# Side-Chain Substitutions in a Minibinder Against an Acyl-Homoserine-Lactone Synthase

The surface covered by the binder, on an acyl-homoserine-lactone synthase from Burkholderia, consisted mainly of helices and a short glycine-rich loop, with hydrophobic side chains lying among arginines. The 69-residue binder met it with a helix, several strands and their connecting loops.

Target sequence: MPLELRDELGAFRYDVFVRRLGWSLPDVKENETMEWDHFDGENTIQVVERTSNGPVCGCARLMPTTAPYLLRELLPRSSELDFPSSPTVWELSRFAGSGMQLFPYVMAVAALLGATRIIGVATQAIARLYRRFGLDLQYEGSHPQTATSPFVACSIALTAVAFANLGTDLDSLRSSITLYRSLTSNVPGSLRSVPRAPHSTAEMQ

Starting binder: MTAIQRLMSIIFSFLIADASADGNEYELELISPDDERYTGIIRFSDDDRLLSLKLRDEDGDERIIRFDN

Predicted structure:
Amino acid sequence: MPLELRDELGAFRYDVFVRRLGWSLPDVKENETMEWDHFDGENTIQVVERTSNGPVCGCARLMPTTAPYLLRELLPRSSELDFPSSPTVWELSRFAGSGMQLFPYVMAVAALLGATRIIGVATQAIARLYRRFGLDLQYEGSHPQTATSPFVACSIALTAVAFANLGTDLDSLRSSITLYRSLTSNVPGSLRSVPRAPHSTAEMQ
Amino acid sequence: MTAIQRLMSIIFSFLIADASADGNEYELELISPDDERYTGIIRFSDDDRLLSLKLRDEDGDERIIRFDN
């Protein structure tokens, strides 16, 4: 990822997660204008949404479960929660974008990286809502609604049905995805934004 | 476009700052791209059909979208 794009992405993440959503993130000091944490490194794939020649308008972070990842550090370890470690399972975090158009592309990027599932954390309410959306969301662990945590670990299988429930398919999404590697950044290779006209139904781009 | 797809396209144009659920009703705290706050209330039937989305702005003005199937 070029350094200019990296700095723009860091600023976008700060604007969304710190300023607008009000998250208290331990790696972000009061005088910082960018949001990064210790997972943003060589094994991390940054998905960036941009309008043509426009500013960053969406992001997502994908991390392989064969290396350290956020879910293992965020949730308390217990005998009831299995943390996967597989080249076919990738973790999604730091997701924000222009409506539902970004999410199918994040699924497609993960699939192109060899994933058959993406995992993450959600509140119980969000996880229940996504199941009603038909995203084939599964809970990771024996007791997803325990009294000890308001968050649940969950996964979404990257199946043809999952893409179809979002009104699309992997082949049609693939043509709009650009992959490249950063040569000089401590942030590993990144994806270019999906080209979208800012005037479409998804004109949040 | 299905009713669920329509709902998702609306909801995910916002940032979801908070969410709670009570039975078949989901209440979301939403932040628009212009930093305006909305309450979104999604209702499902007992057989998992999407019934409605109500959006309430900070002034208390409401708009309701009904999904007939």

In the starting model, the binder's I4, L7 and M8 lay against the target's F133, and its Y26, I42 and F44 gathered around the target's L129. Binder D35 formed salt bridges with target R19 and R20, as did binder D48 with target R132.

Each round placed several substitutions in the template, the best design up to that point, and was judged against it. Every structure and every gain or loss described here was computed rather than measured.

## 1. Positions 9, 12 and 21

Substituting S to Q at position 9, F to D at position 12 and A to S at position 21 was predicted to be beneficial. In the binder loop after the helix, F12 had rested against the target's G99, M100, Y130 and F133, whereas D12 lay beside target S98 and Q101. On the first strand, S21 kept its contact with target A125 and added a hydrogen bond to R128, while Q9 only grazed Q101. The new polar contacts may have outweighed the lost aromatic packing. This variant became the template.

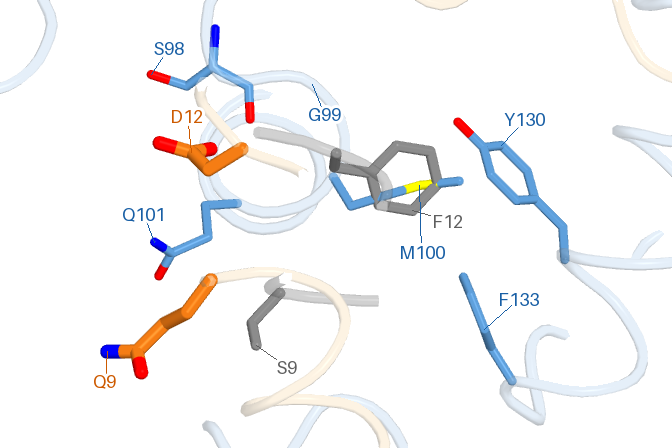
F to D at position 12 and S to Q at position 9 near target S98–Q101, Y130 and F133, with old side chains gray, new ones orange and target residues blue. The close-ups each come from a single predicted structure, whose polar contacts are dashed; a bond that most other predictions lack is treated as absent in the text.

## 2. Positions 12, 15 and 48

The calculation strongly disfavored D to N at position 12, L to F at position 15 and D to E at position 48. Binder N12 gained hydrogen bonds to the target backbone at G99–Q101, and E48 preserved the salt bridge with target R132. On the first strand, however, F15 left the target's R20 and L21 for its F12, A96 and G97. The ring may have been too bulky there, outweighing the added hydrogen bonds. The template was retained.

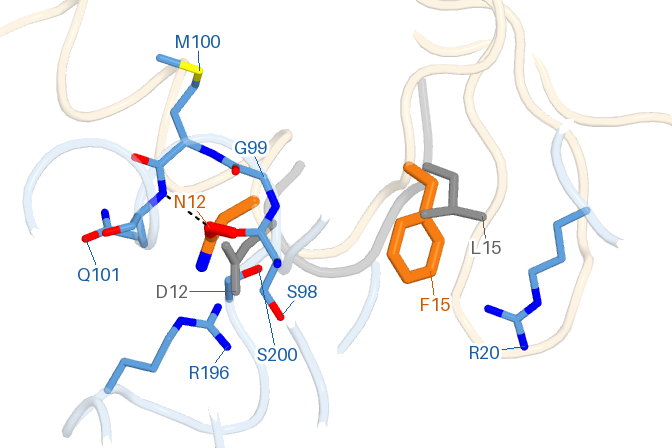
D to N at position 12 and L to F at position 15, with target R20 and S98–Q101.

## 3. Positions 14 and 28

F to K at position 14 with L to F at position 28 was inferior by the score and was discarded. Loop position 14 hardly reached the target with either side chain. On the second strand, F28 made fuller contact with target I126 and L129, but binder I42 lost its contact with L129. The larger ring may simply have displaced a neighbor.

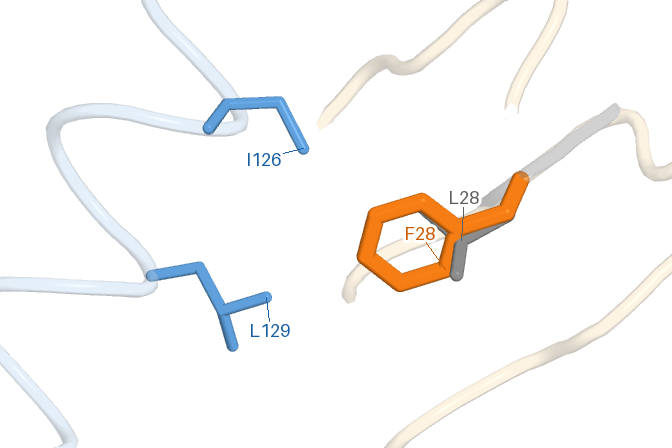
L to F at position 28, beside target I126 and L129.

## 4. Positions 4, 12 and 31

I to V at position 4, D to T at position 12 and I to V at position 31 were together predicted to be harmful. Binder V4 still met target F133, and V31 remained marginal. T12 hydrogen-bonded to target Q101 but left S98, while binder Q5 lost target G167. These small changes did not clearly explain the decline, and none was kept.

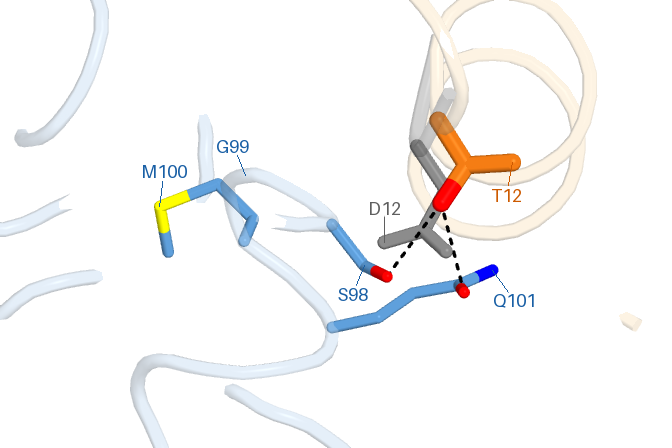
D to T at position 12, with target S98–Q101.

## 5. Positions 35 and 44

Combining D to T at position 35 with F to R at position 44 was predicted to be highly deleterious. The variant could not be placed reliably on the target and was dropped. In the template, both residues sat on the third strand, D35 pairing with target R19 and R20, and F44 lying against target L129 and R132. Threonine could not form those salt bridges, and arginine would have brought positive charge to a hydrophobic contact beside R132.

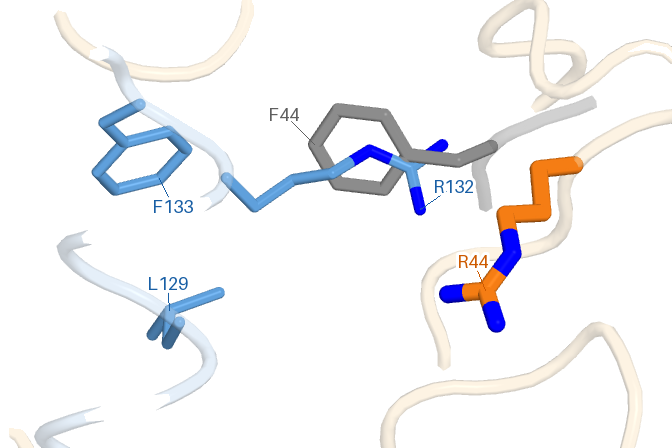
F to R at position 44, with target L129, R132 and F133.

## 6. Positions 15 and 44

L to R at position 15 with F to R at position 44 was strongly disfavored by the calculation. Again no dependable binding mode emerged, and the template stood. Binder L15 had touched target V16, R20 and L21, so both new arginines risked repulsion from a target arginine. The repeated loss with R44, this time with D35 intact, cast suspicion on it without isolating it.

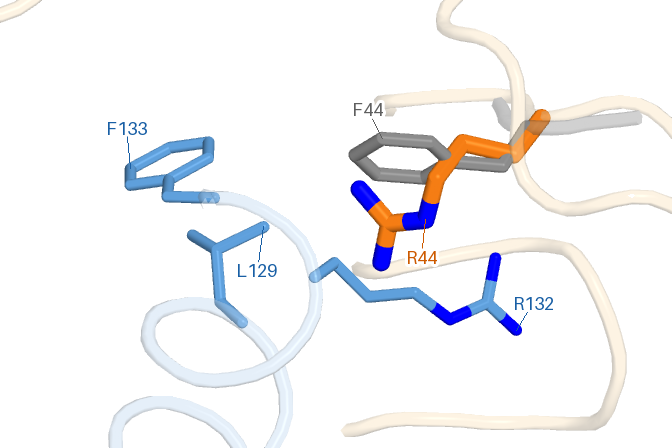
F to R at position 44 near target L129, R132 and F133, with the variant superimposed on the earlier design's pose.

## 7. Positions 19 and 31

The calculation favored A to V at position 19 with I to Q at position 31. On the first strand, V19 added target A125 to the existing I126 contact. On the second, I31 had only brushed target R20 and L21, whereas Q31 hydrogen-bonded to R20, suggesting that a polar residue suited this edge. Binder F14 also gained a backbone hydrogen bond with target G99. Both substitutions entered the template.

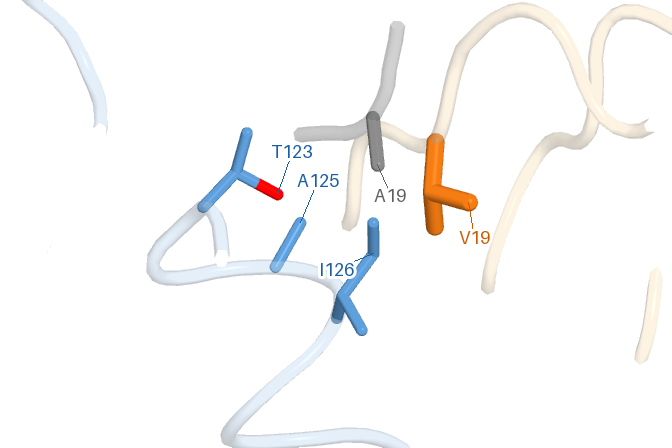
A to V at position 19, with target T123, A125 and I126.

## 8. Positions 2, 15 and 19

T to N at position 2, L to A at position 15 and V to A at position 19 were predicted to be helpful in combination. Near the binder's N terminus, N2 turned a faint contact into a hydrogen bond to the backbone of target N165 and packing against G167. A15 retained only target L21, and the restored A19 only I126. Meanwhile, binder I11 reached target M100, I16 met I126, and D12 hydrogen-bonded to the Q101 backbone. Smaller strand residues may have let their neighbors settle closer. This design became the template, retaining Q31 but not V19.

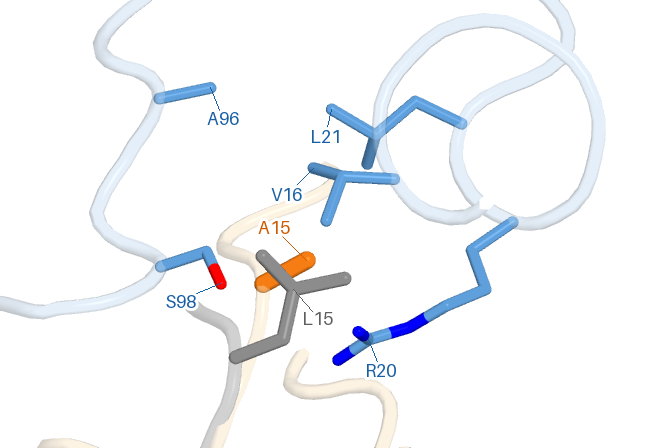
L to A at position 15, with target V16, R20, L21, A96 and S98.

## 9. Positions 19, 26 and 35

A variant with A to W at position 19, Y to Q at position 26 and D to Y at position 35 was far inferior by the score. Binder W19 reached target M100, I126 and L129, but Q26 gave up the tyrosine's contacts with R128 and R132, and Y35 lost the salt bridge to R19. The binder moved, separating its M8 from target F133. The added bulk apparently could not offset these losses, and the variant was set aside.

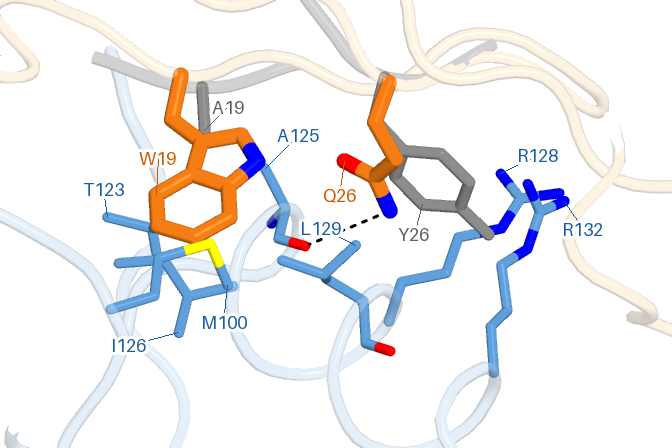
Y to Q at position 26 and A to W at position 19, with target M100, I126, R128, L129 and R132.

## 10. Positions 16 and 35

I to T at position 16 and D to E at position 35 were jointly predicted to be very harmful. On the first strand, I16 had formed a backbone hydrogen bond with target A96 and rested against G97 and I126; the smaller, polar T16 held no lasting contact. E35 lost target R19 despite keeping its charge, so side-chain length may have mattered. Neither was adopted.

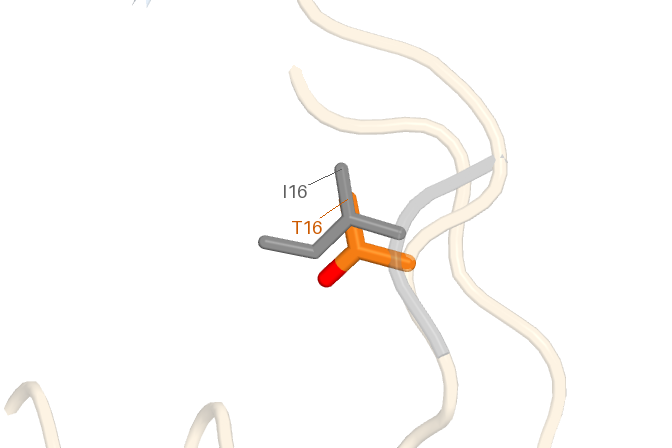
I to T at position 16, with the old binder superimposed on the new pose and no target residue near enough to draw.

## 11. Positions 16, 24 and 48

The calculation heavily disfavored I to T at position 16, N to D at position 24 and D to K at position 48. The binder was repositioned, with T16 again disengaged. In its loops, D24 lost the asparagine's hydrogen bond to target R132, and K48 replaced a salt bridge to that arginine with a glancing approach between like charges. Any of these losses could have contributed, and the template was unchanged.

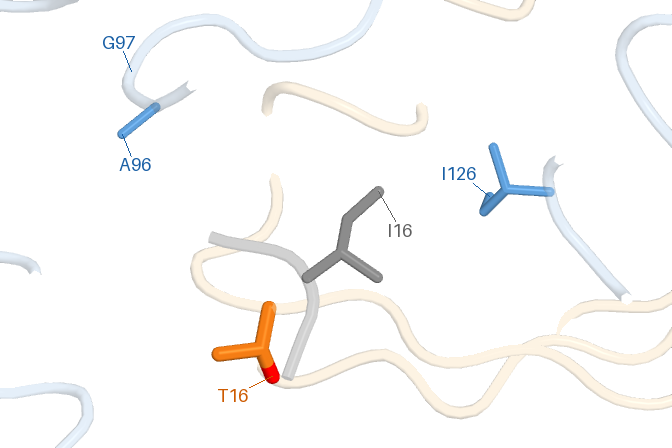
I to T at position 16, with target A96, G97 and I126.

## 12. Positions 8, 9 and 18

M to E at position 8, Q to S at position 9 and D to G at position 18 were predicted to be severely deleterious. In the binder helix, M8 had spanned target M100, P104 and F133, but E8 kept only M100, and S9 lost Q101. Position 18 had no persistent contact before or after. The binder settled differently, releasing target N165 and G167, plausibly because a carboxylate suited the hydrophobic patch poorly. The variant was rejected.

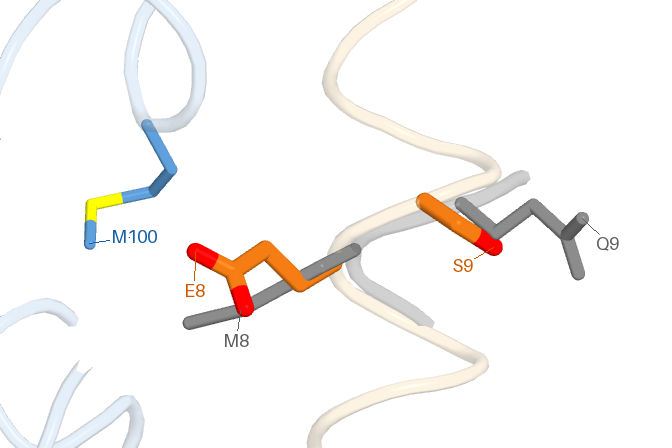
M to E at position 8 and Q to S at position 9 near target M100, with the old binder superimposed on the new pose.

## 13. Positions 13 and 28

S to G at position 13 with L to M at position 28 was disfavored by the calculation. Both positions had been peripheral, and M28 lost even the slight contact with target I126. Binder D12 lost its backbone hydrogen bond with target G99, perhaps because the adjacent glycine loosened the loop. The template remained in place.

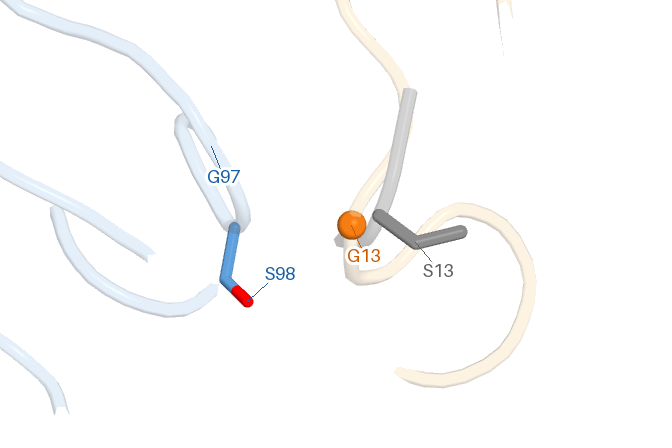
S to G at position 13, with target G97 and S98.

## 14. Positions 12, 21 and 33

By the score, D to Y at position 12, S to E at position 21 and P to T at position 33 gave a much inferior design. Binder E21 gained a salt bridge with target R128, but Y12 kept only Q101 of the aspartate's partners, and T33 drifted from R19 and R20. The binder also shifted, breaking its hydrogen bonds to target N165 and G167. The tyrosine may have fitted the target loop poorly. Nothing was carried forward.

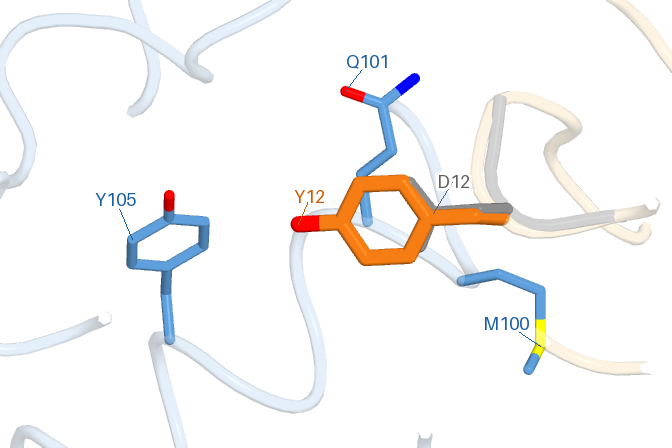
D to Y at position 12 near target M100, Q101 and Y105, with the old binder superimposed on the new pose.

## 15. Positions 2, 4 and 12

N to S at position 2, I to L at position 4 and D to E at position 12 were predicted to be very harmful. No trustworthy complex was obtained, so the template stayed. In it, binder N2 had bonded to target N165, I4 had touched F133, and D12 had bonded to the G99–Q101 backbone despite lying near target E49. A longer acid might have disturbed those bonds or worsened the repulsion.

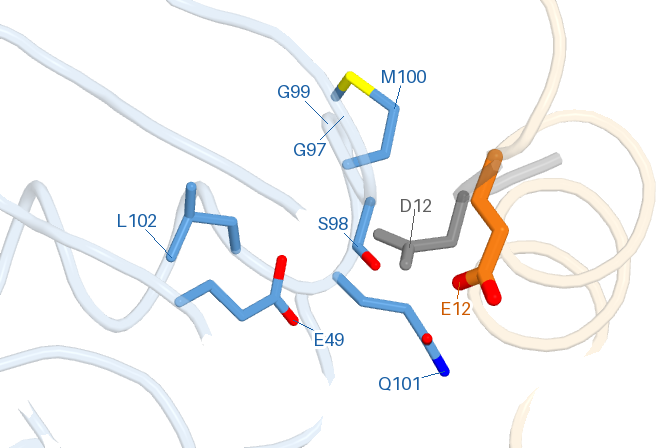
D to E at position 12, with target E49 and G97–L102.

## 16. Positions 4, 12 and 48

I to V at position 4, D to Q at position 12 and D to L at position 48 were strongly disfavored by the calculation. The binder's placement was too uncertain to interpret, and the variant was dropped. Leucine could not reproduce the salt bridge to target R132, glutamine lengthened the side chain facing the target's G99–Q101, and valine offered less surface to target F133.

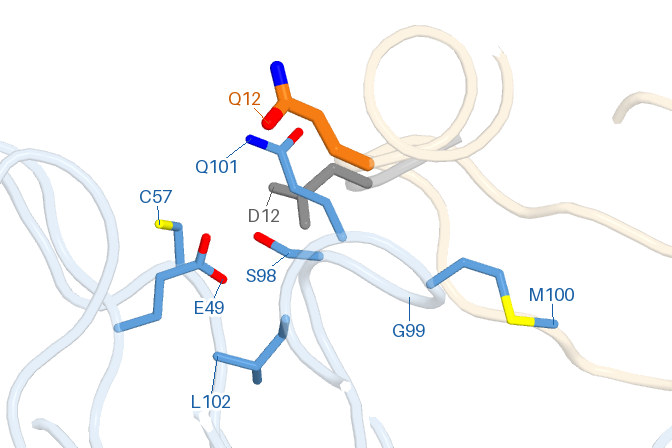
D to Q at position 12, with target E49 and S98–L102.

## The Final Design and the Target's Preferences

The best design came from round 8. It was far superior to the start by the score and had a confidently predicted interface, with new binder residues N2, Q9, D12, A15, S21 and Q31.

Final binder: MNAIQRLMQIIDSFAIADASSDGNEYELELQSPDDERYTGIIRFSDDDRLLSLKLRDEDGDERIIRFDN

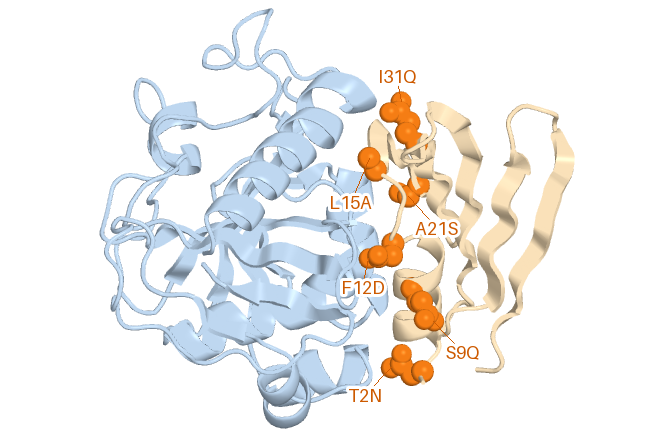
The final complex, with the target pale blue, the binder pale orange and side chains that differ from the start as orange spheres.

Because substitutions always came in groups, individual preferences remained inferences. The predictions favored a hydrophobic center: binder I4, L7, M8 and I11 over target M100 and F133, I16 against I126, and Y26, I42 and F44 around L129. Small residues suited binder position 15, and alanine sufficed at 19.

Around this center, the predictions favored specific polar partners: binder N2 for the target's N165 backbone, D12 for its G99–Q101 loop, S21 for R128, Q31 for R20, D35 for R19, and N24 and D48 for R132. Every variant replacing D12, D35 or D48 fared worse, even when the charge was conserved.

The calculations argued against positive charge near the target's arginines, polar or charged replacements at binder positions 8, 16 and 44, and aromatic bulk at 15, 19 and 28. New contacts repeatedly appeared in inferior designs, so the predictions favored adding them only where the hydrophobic center and its surrounding polar partners stayed intact.